Tuning a minibinder against an Amycolatopsis minor capsid protein

The target is a minor capsid protein from Amycolatopsis, possibly just one domain of it. Its binding site combines the exposed edge of a strand, running from about V61 to Y67, with several helices. The helix at the N-terminus presents F5, L9, F12 and I16 alongside a row of aspartates, while helices near the C-terminus contribute L92, L96, I107, I111 and T115.

Target sequence: MADDFDAALDAFDDAIRAGLVRGVQEVTEDLKRESQNLVPYDQGDLSRSAKTSMDTSGPTVQGAVSYDTAYAVRQHEETTWRHQDGRTAKYLATPLRANSGRYQEHIAQAIQTETE

The starting minibinder has 94 residues. It pairs its second strand with the target's strand edge and lays its helices against the target's helices.

Starting binder sequence: SKMPKALQRFLEELLEQLAFTIEPEDHPPFPPEGFEDLTEEELKKKPWLVALIRASPDGPKAQLKKYLEGLSPEERKEAEEYLRWHAEERRRRQ

Folding the sequences together gives this model.
Amino acid sequence: MADDFDAALDAFDDAIRAGLVRGVQEVTEDLKRESQNLVPYDQGDLSRSAKTSMDTSGPTVQGAVSYDTAYAVRQHEETTWRHQDGRTAKYLATPLRANSGRYQEHIAQAIQTETE
Amino acid sequence: SKMPKALQRFLEELLEQLAFTIEPEDHPPFPPEGFEDLTEEELKKKPWLVALIRASPDGPKAQLKKYLEGLSPEERKEAEEYLRWHAEERRRRQ
């Protein structure tokens, strides 16, 4: 009886998390696709190394897009993180910056669907 | 039932906790698809470029409980009524 409101909090929390998981997964997959569009065609191995992953084991939901940059070494002797900042990492940074607002809105809508 | 403004504000504040980062010198914090059989040590040896999307590091339930305590009595009652309605509705949909 005293805990029936705690169950309501649990249900809302569960709904938020379901929306977060689906929303983060969907935007992570979109980021991978948008990023691959920017990888030069003569770097097919680099493009094919792009992977998505999710961590939902803890309270924070995380999605990742990863590239194995060893495949990029032949074209650029600049493999340090500073050379991959902005310019060498532009195939991730550019779509991420261009789409972050849309991604936040997509996640918001996924949460809204679960909480209404 | 329409979500009360107070709960809409709560969700907006929760979404401000999203983080988008690029980590060119780190490995992914978890194995990427296709690399699930690698140990953490093996992942660290590969050169990676990683973009991360993170949401809600403090957990929404605890934040919601604290948020409700700060509402006016009228806003809190409206929010609590919605939360009870939503819980019943979510159970019915399942």

Every structure and binding change described here comes from computer prediction, with nothing measured at the bench. Each mutant is built on the template, meaning the best design so far, and is compared with it. Substitutions always refer to the binder.

The first mutant combines E25S and H86F, and predicted binding is about the same. In the binder's fourth helix, H86 rests on target F12 and T115 and hydrogen-bonds to the backbone of E114. Phenylalanine cannot make that bond but spreads onto target A11 and A15, while binder R90 loses its salt bridge to target E114. Extra nonpolar contact may simply offset the polar losses. S25, in the first strand, only grazes the target.

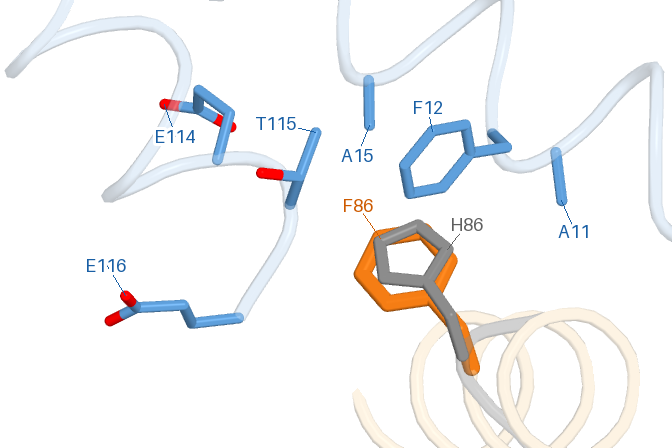
H86F beside target A11, F12, A15, E114 and T115, with the old side chain in gray, the new one in orange and target residues in blue. These views use one predicted model apiece and draw its polar contacts as dashes; a bond that most other predictions lack is treated as absent in the text.

E33Q with R54E also leaves predicted binding essentially unchanged. Position 54, on the pairing strand, keeps a hydrogen bond to target Q62 despite the charge reversal, though it leaves T60. A glutamine amide can both donate and accept hydrogen bonds, which may explain the tolerance. Binder Q33, in a loop, gains a backbone bond with target T52.

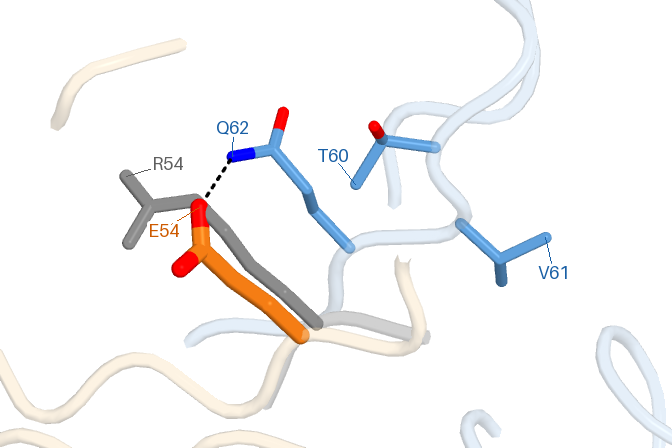
R54E with target T60, V61 and Q62.

Next come P60Y and L68M, both in the third helix, with no clear effect on predicted binding. Tyrosine sits against target I16 as proline did, and methionine takes over leucine's contact with target F5. Neither side chain finds a new partner.

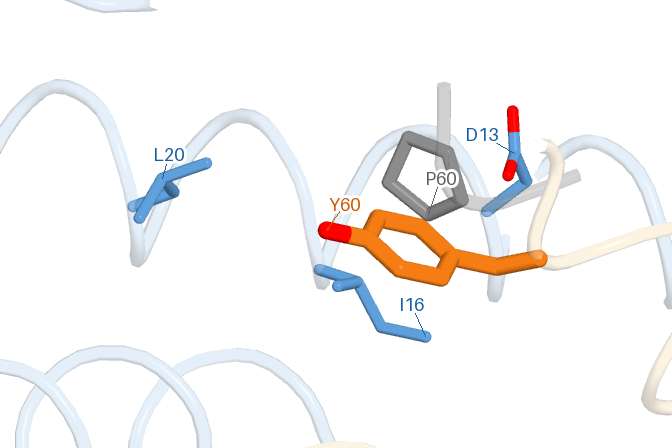
P60Y near target D13, I16 and L20.

With F30K, F35E, L49V and E80F together, predicted binding stays level. Binder F30 lies across target S53, M54, D55, Q62 and A64, whereas lysine reaches only D55. On the pairing strand, V49 keeps the backbone bond with target Y67 and the contact with L92, but exchanges A89 and Y91 for T69. Binder position 80 still meets target F5, and position 35 has no lasting contact. Considerable side-chain packing disappears at no evident net cost.

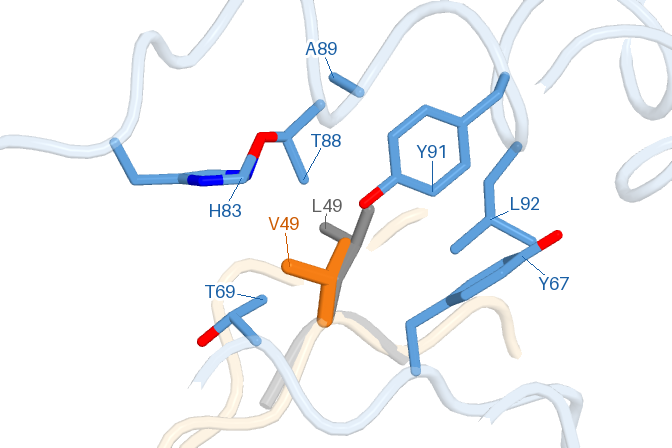
L49V among target Y67, T69, A89, Y91 and L92.

I22V plus F35K makes little difference to predicted binding. Valine, in the first strand, is shorter than isoleucine but still reaches target L96. Loop position 35 again makes no steady contact, so the interface has little to register. The starting design remains the template.

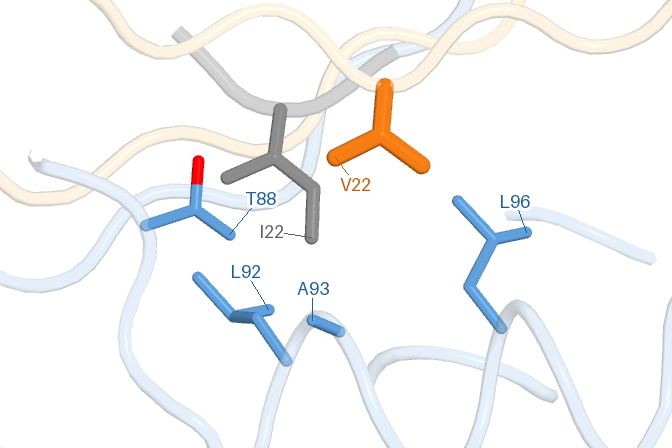
I22V near target L92, A93 and L96.

The pair E25R and H86F is predicted to strengthen binding. F86 again gives up the hydrogen bond to target E114 and covers A11, F12, A15 and T115. Elsewhere, binder L15, V50 and I53 pick up target I107, S66 and T28, while the salt bridges from binder K46 and R90 are lost.

This mutant differs from the first only in having arginine instead of serine at 25, which points to that residue, at least alongside F86. Yet R25 has no steady target contact, so the contacts do not explain its role. Added positive charge might suit this acidic target, or the binder might settle differently. Both substitutions enter the template.

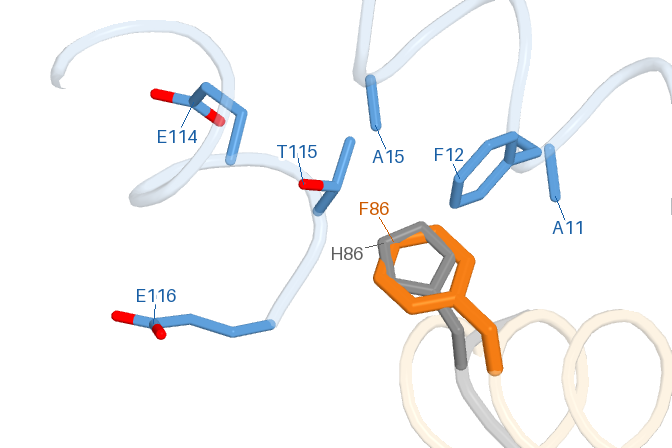
H86F against target A11, F12, A15 and T115.

On this new template, E33K, L49E, P57I and the reversion F86H give stronger predicted binding. E49 preserves the backbone pairing with target Y67 and trades leucine's contacts with Y91 and L92 for contact with T69 and a hydrogen bond to the backbone of A89. A carboxylate is a good acceptor for an exposed backbone amide. H86 recovers its bond to target E114.

The loop residues K33 and I57 only brush the target, and proline's backbone bond to target T60 goes. Binder L11, F20 and I22 gain target Q112, I107 and S100, although L11 and L15 shed other contacts. No single substitution can be credited. All four carry forward, so the template now holds R25, K33, E49 and I57, with histidine back at 86.

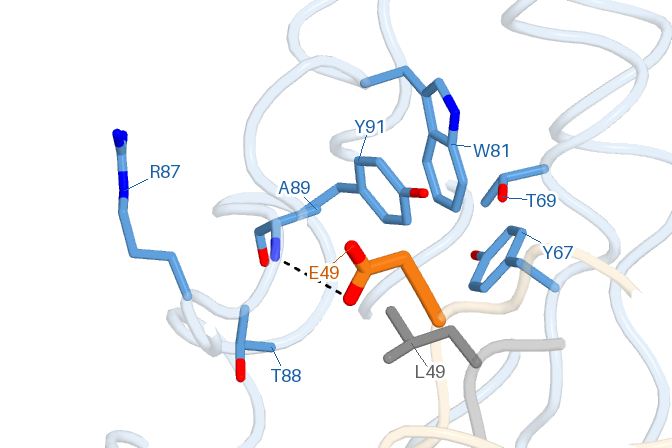
L49E with target Y67, T69, T88, A89 and Y91.

A mutant carrying L15Q, A51Y, R54K and S56R matches the template in predicted binding. Y51 extends from the pairing strand to target A93 and L96 and hydrogen-bonds to the backbone of A89, but binder I22 loses L96 and S100. The tyrosine may be taking over a neighbor's surface rather than adding to it. Q15, in the first helix, swaps packing on target I111 and Q112 for a bond to the backbone of A108. K54 drops the hydrogen bond to target Q62, while R56 makes one to T60.

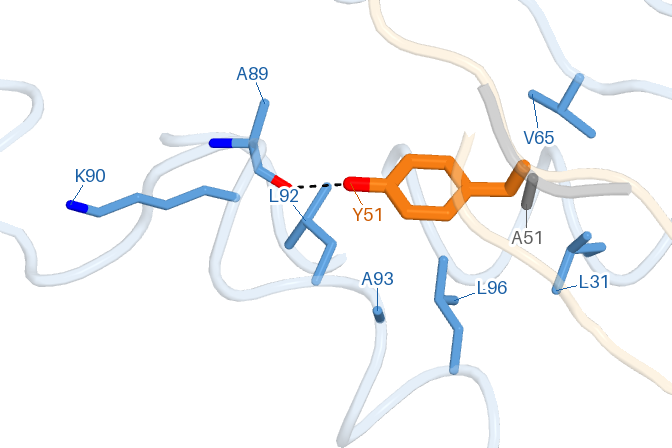
A51Y among target V65, A89, L92, A93 and L96.

Predicted binding holds steady with I22V, P24Q, R54M and L83I. In the fourth helix, I83 adds target A8 and L9 to leucine's contacts with F5 and F12, but binder M3 comes away from F12. V22 retains only target L96, and Q24 adds A93 to T88. M54 lies on target T60 and Q62 without a hydrogen bond, suggesting that this bond is dispensable.

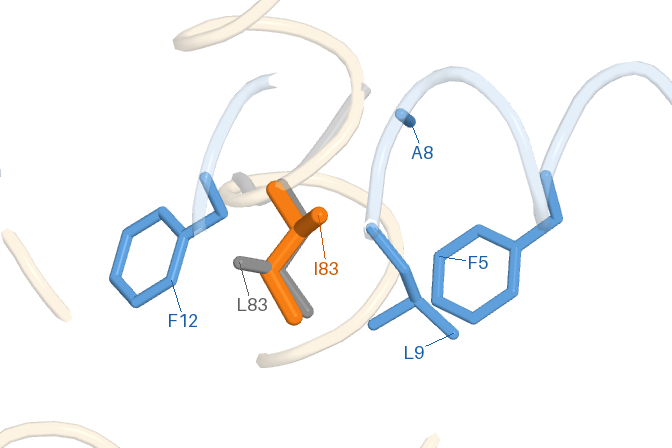
L83I facing target F5, A8, L9 and F12.

The set L18R, E49K, A55N and Y82L is predicted to weaken binding. K49 keeps the strand pairing but loses the bond to target A89, since lysine cannot accept a hydrogen bond from a backbone amide. L82 loses tyrosine's bond to the backbone of target T115. N55 puts a larger, polar group against the nonpolar target residues L20 and I107, while R18 leaves I107 for A108 and the backbone of Q104. Any of these could contribute, and the template is kept.

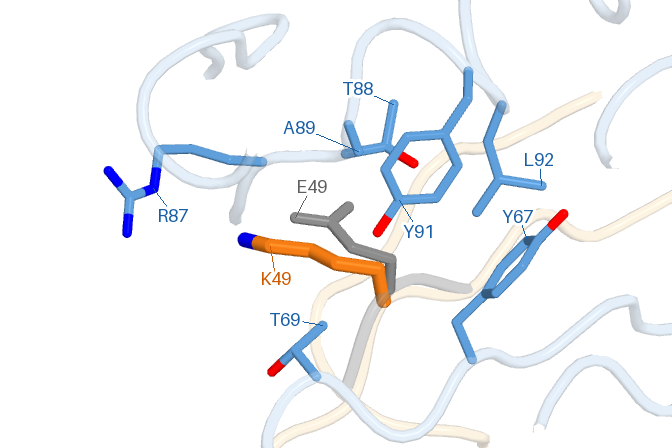
E49K near target Y67, T69, T88 and A89.

L18E paired with S56R produces no appreciable shift in predicted binding. In the loop after the first helix, L18 lies on target I107, which glutamate only skims. R56 adds target P59 to the existing contact with T60. Unless these effects cancel, the leucine contact matters little, which also makes position 18 a less likely cause of the previous drop.

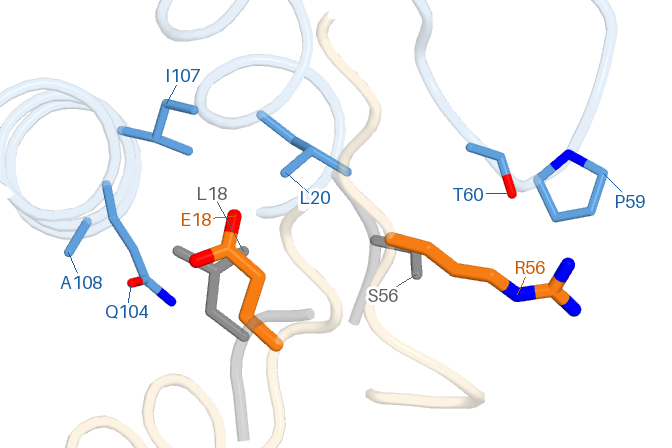
S56R and L18E, with target P59, T60, Q104 and I107.

For F30V, R84D, R90H and R93D, predicted binding is comparable to the template's. V30 shrinks phenylalanine's broad footprint to target D55 alone. In the fourth helix, D84 still touches target F5, H90 gives up both A15 and the salt bridge with E114, and D93 drifts out of contact. Removing these arginines is tolerated, which argues against overall positive charge as a simple explanation for the earlier gains.

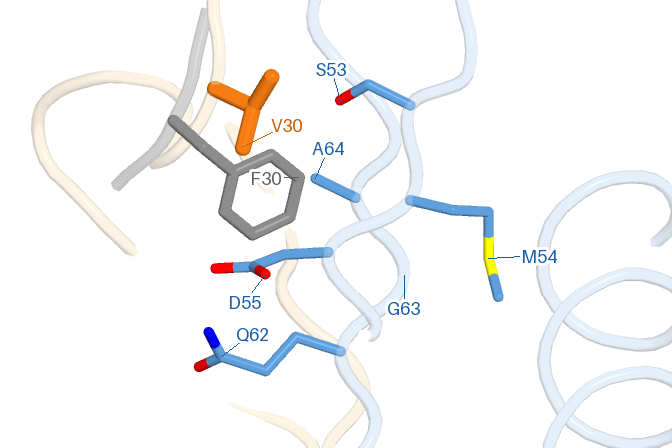
F30V over target S53, M54, D55, Q62 and A64.

When A55I is combined with L83I, predicted binding is weaker. I55 keeps the backbone bond with target V61 and adds contact with L20 and I107, but binder L18 loses I107 and binder I22 loses Y103. I83 makes the same contacts as in its earlier, neutral appearance, so suspicion falls on position 55.

Asparagine and isoleucine there both reach the same target residues, and both occur in mutants predicted to bind more weakly. As one is polar and the other hydrophobic, size is the likelier problem: a larger side chain may crowd neighboring parts of the binder off the target. A55 stays.

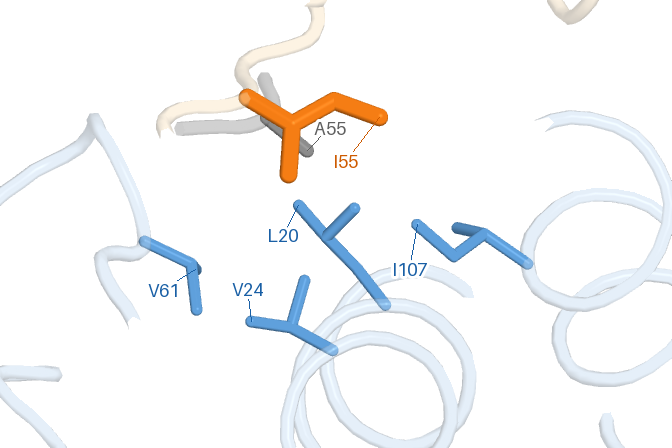
A55I beside target L20, V24, V61 and I107.

F30K together with A87N has a neutral effect on predicted binding. Lysine replaces the wide aromatic contact with a salt bridge to target D55, plausibly a fair exchange on this rather polar surface. N87, in the fourth helix, keeps target A8 and also reaches A11.

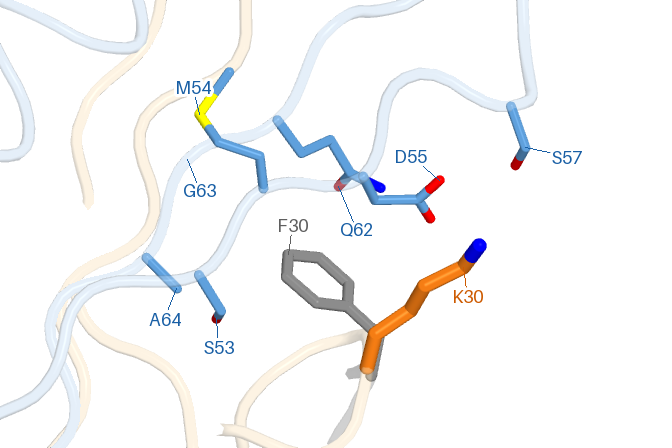
F30K with target S53, M54, D55, Q62 and A64.

Introducing I57M and H86M leaves predicted binding where it was. The flexible M57 settles on target I16, which isoleucine only approached. M86 keeps target F12 and T115 but lacks the bond to E114. Histidine, phenylalanine and methionine all cover these two residues, so that shared packing may matter more than the hydrogen bond.

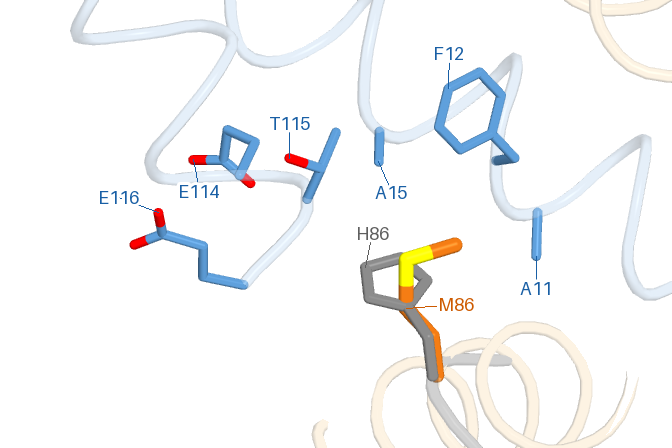
H86M near target F12, E114 and T115.

E49L and A51L, both on the pairing strand, yield similar predicted binding to the template. L49 loses the hydrogen bond to target A89 but lies against Y67, T88, A89 and L92. L51 adds target A93, and binder I22 moves off L96 and S100, as it did with tyrosine at 51. Both backbone pairings survive. Glutamate at 49 is therefore not essential in this setting, a caution against crediting it alone for the earlier gain.

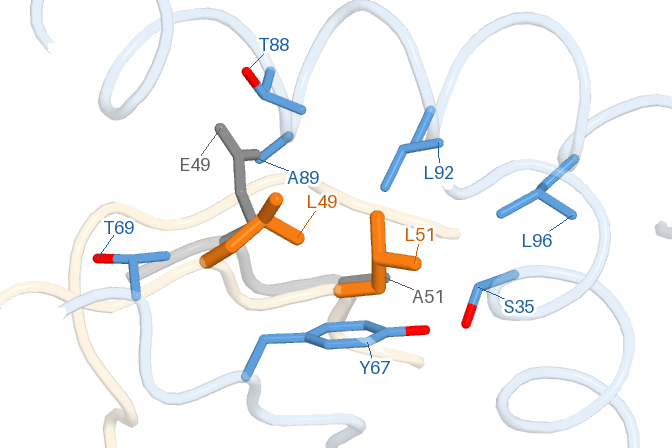
E49L and A51L among target Y67, T69, T88, A89, L92 and L96.

With K65T and L83I, predicted binding neither rises nor falls appreciably. T65, in the third helix, barely reaches target L9, on which the longer lysine rested. I83 once more spans target F5, A8, L9 and F12 as binder M3 loses F12. This further neutral result with I83 supports the inference that A55I was the costly member of its pair.

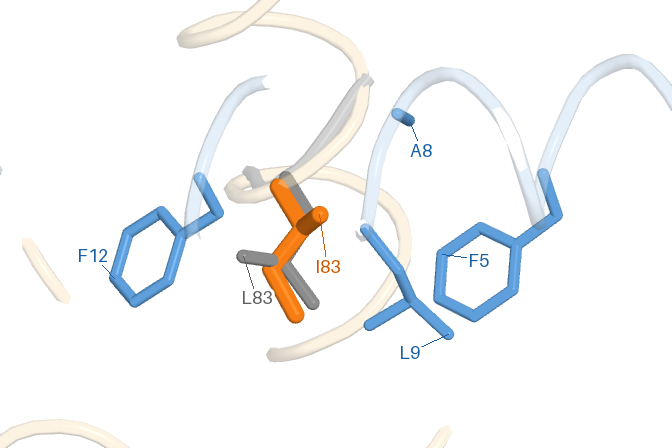
L83I against target F5, A8, L9 and F12.

The combination L18M, F30K, F35L and R90F is predicted to bind about as well as the template. M18 keeps target I107 and adds Q104, and L35 picks up target K51. K30 touches target D55 and makes a backbone hydrogen bond to S53. F90 exchanges the salt bridge with target E114 for packing on D14, A15 and A18. These contacts, mostly around the rim, bring no net advantage.

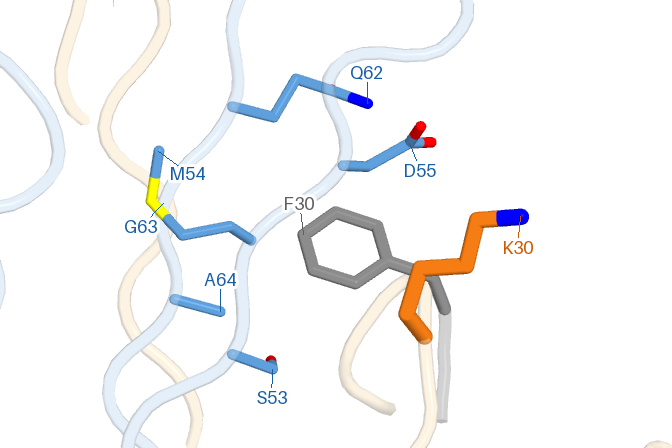
F30K near target S53, M54 and D55.

The best design overall is the template carrying E25R, E33K, L49E and P57I. Its predicted binding is far stronger than that of the starting design, and its interface is modelled with confidence, although whether it really binds is unknown.

Final binder sequence: SKMPKALQRFLEELLEQLAFTIEPRDHPPFPPKGFEDLTEEELKKKPWEVALIRASIDGPKAQLKKYLEGLSPEERKEAEEYLRWHAEERRRRQ

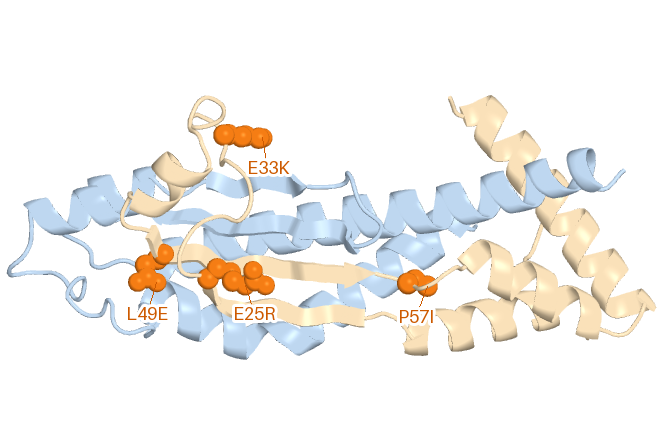
The final complex, with the target in pale blue, the binder in pale orange and the side chains that differ from the start as orange spheres.

For this target, the predictions favor a binder strand whose positions 49, 51, 53 and 55 pair through the backbone with target Y67, V65, G63 and V61. Position 55 appears to need a small side chain such as alanine. Position 49 accommodates glutamate, bonded to the backbone of target A89, or an aliphatic residue. Bulk at 51 is tolerated but seems to displace binder I22, and 54 accepts either charge or none.

Around the strand, the models place hydrophobic binder residues L11, L15, F20 and I22 on the target's C-terminal helices, and L64, L68 and L83 on target F5, L9 and F12. Binder K61 meets target D6 and D10, and position 86 covers target F12 and T115. Several of these residues were never varied, so their importance is inferred from contacts alone. R25, K33 and I57 are worth retaining because they arrived with the predicted gains, even though they make little direct contact.

The clearest thing to avoid is enlarging position 55. Lysine at 49 and the loss of tyrosine at 82 also deserve caution, though neither was tested alone. Rim positions such as 30, 35 and 90 are permissive, and the predictions give little reward for merely adding contacts there.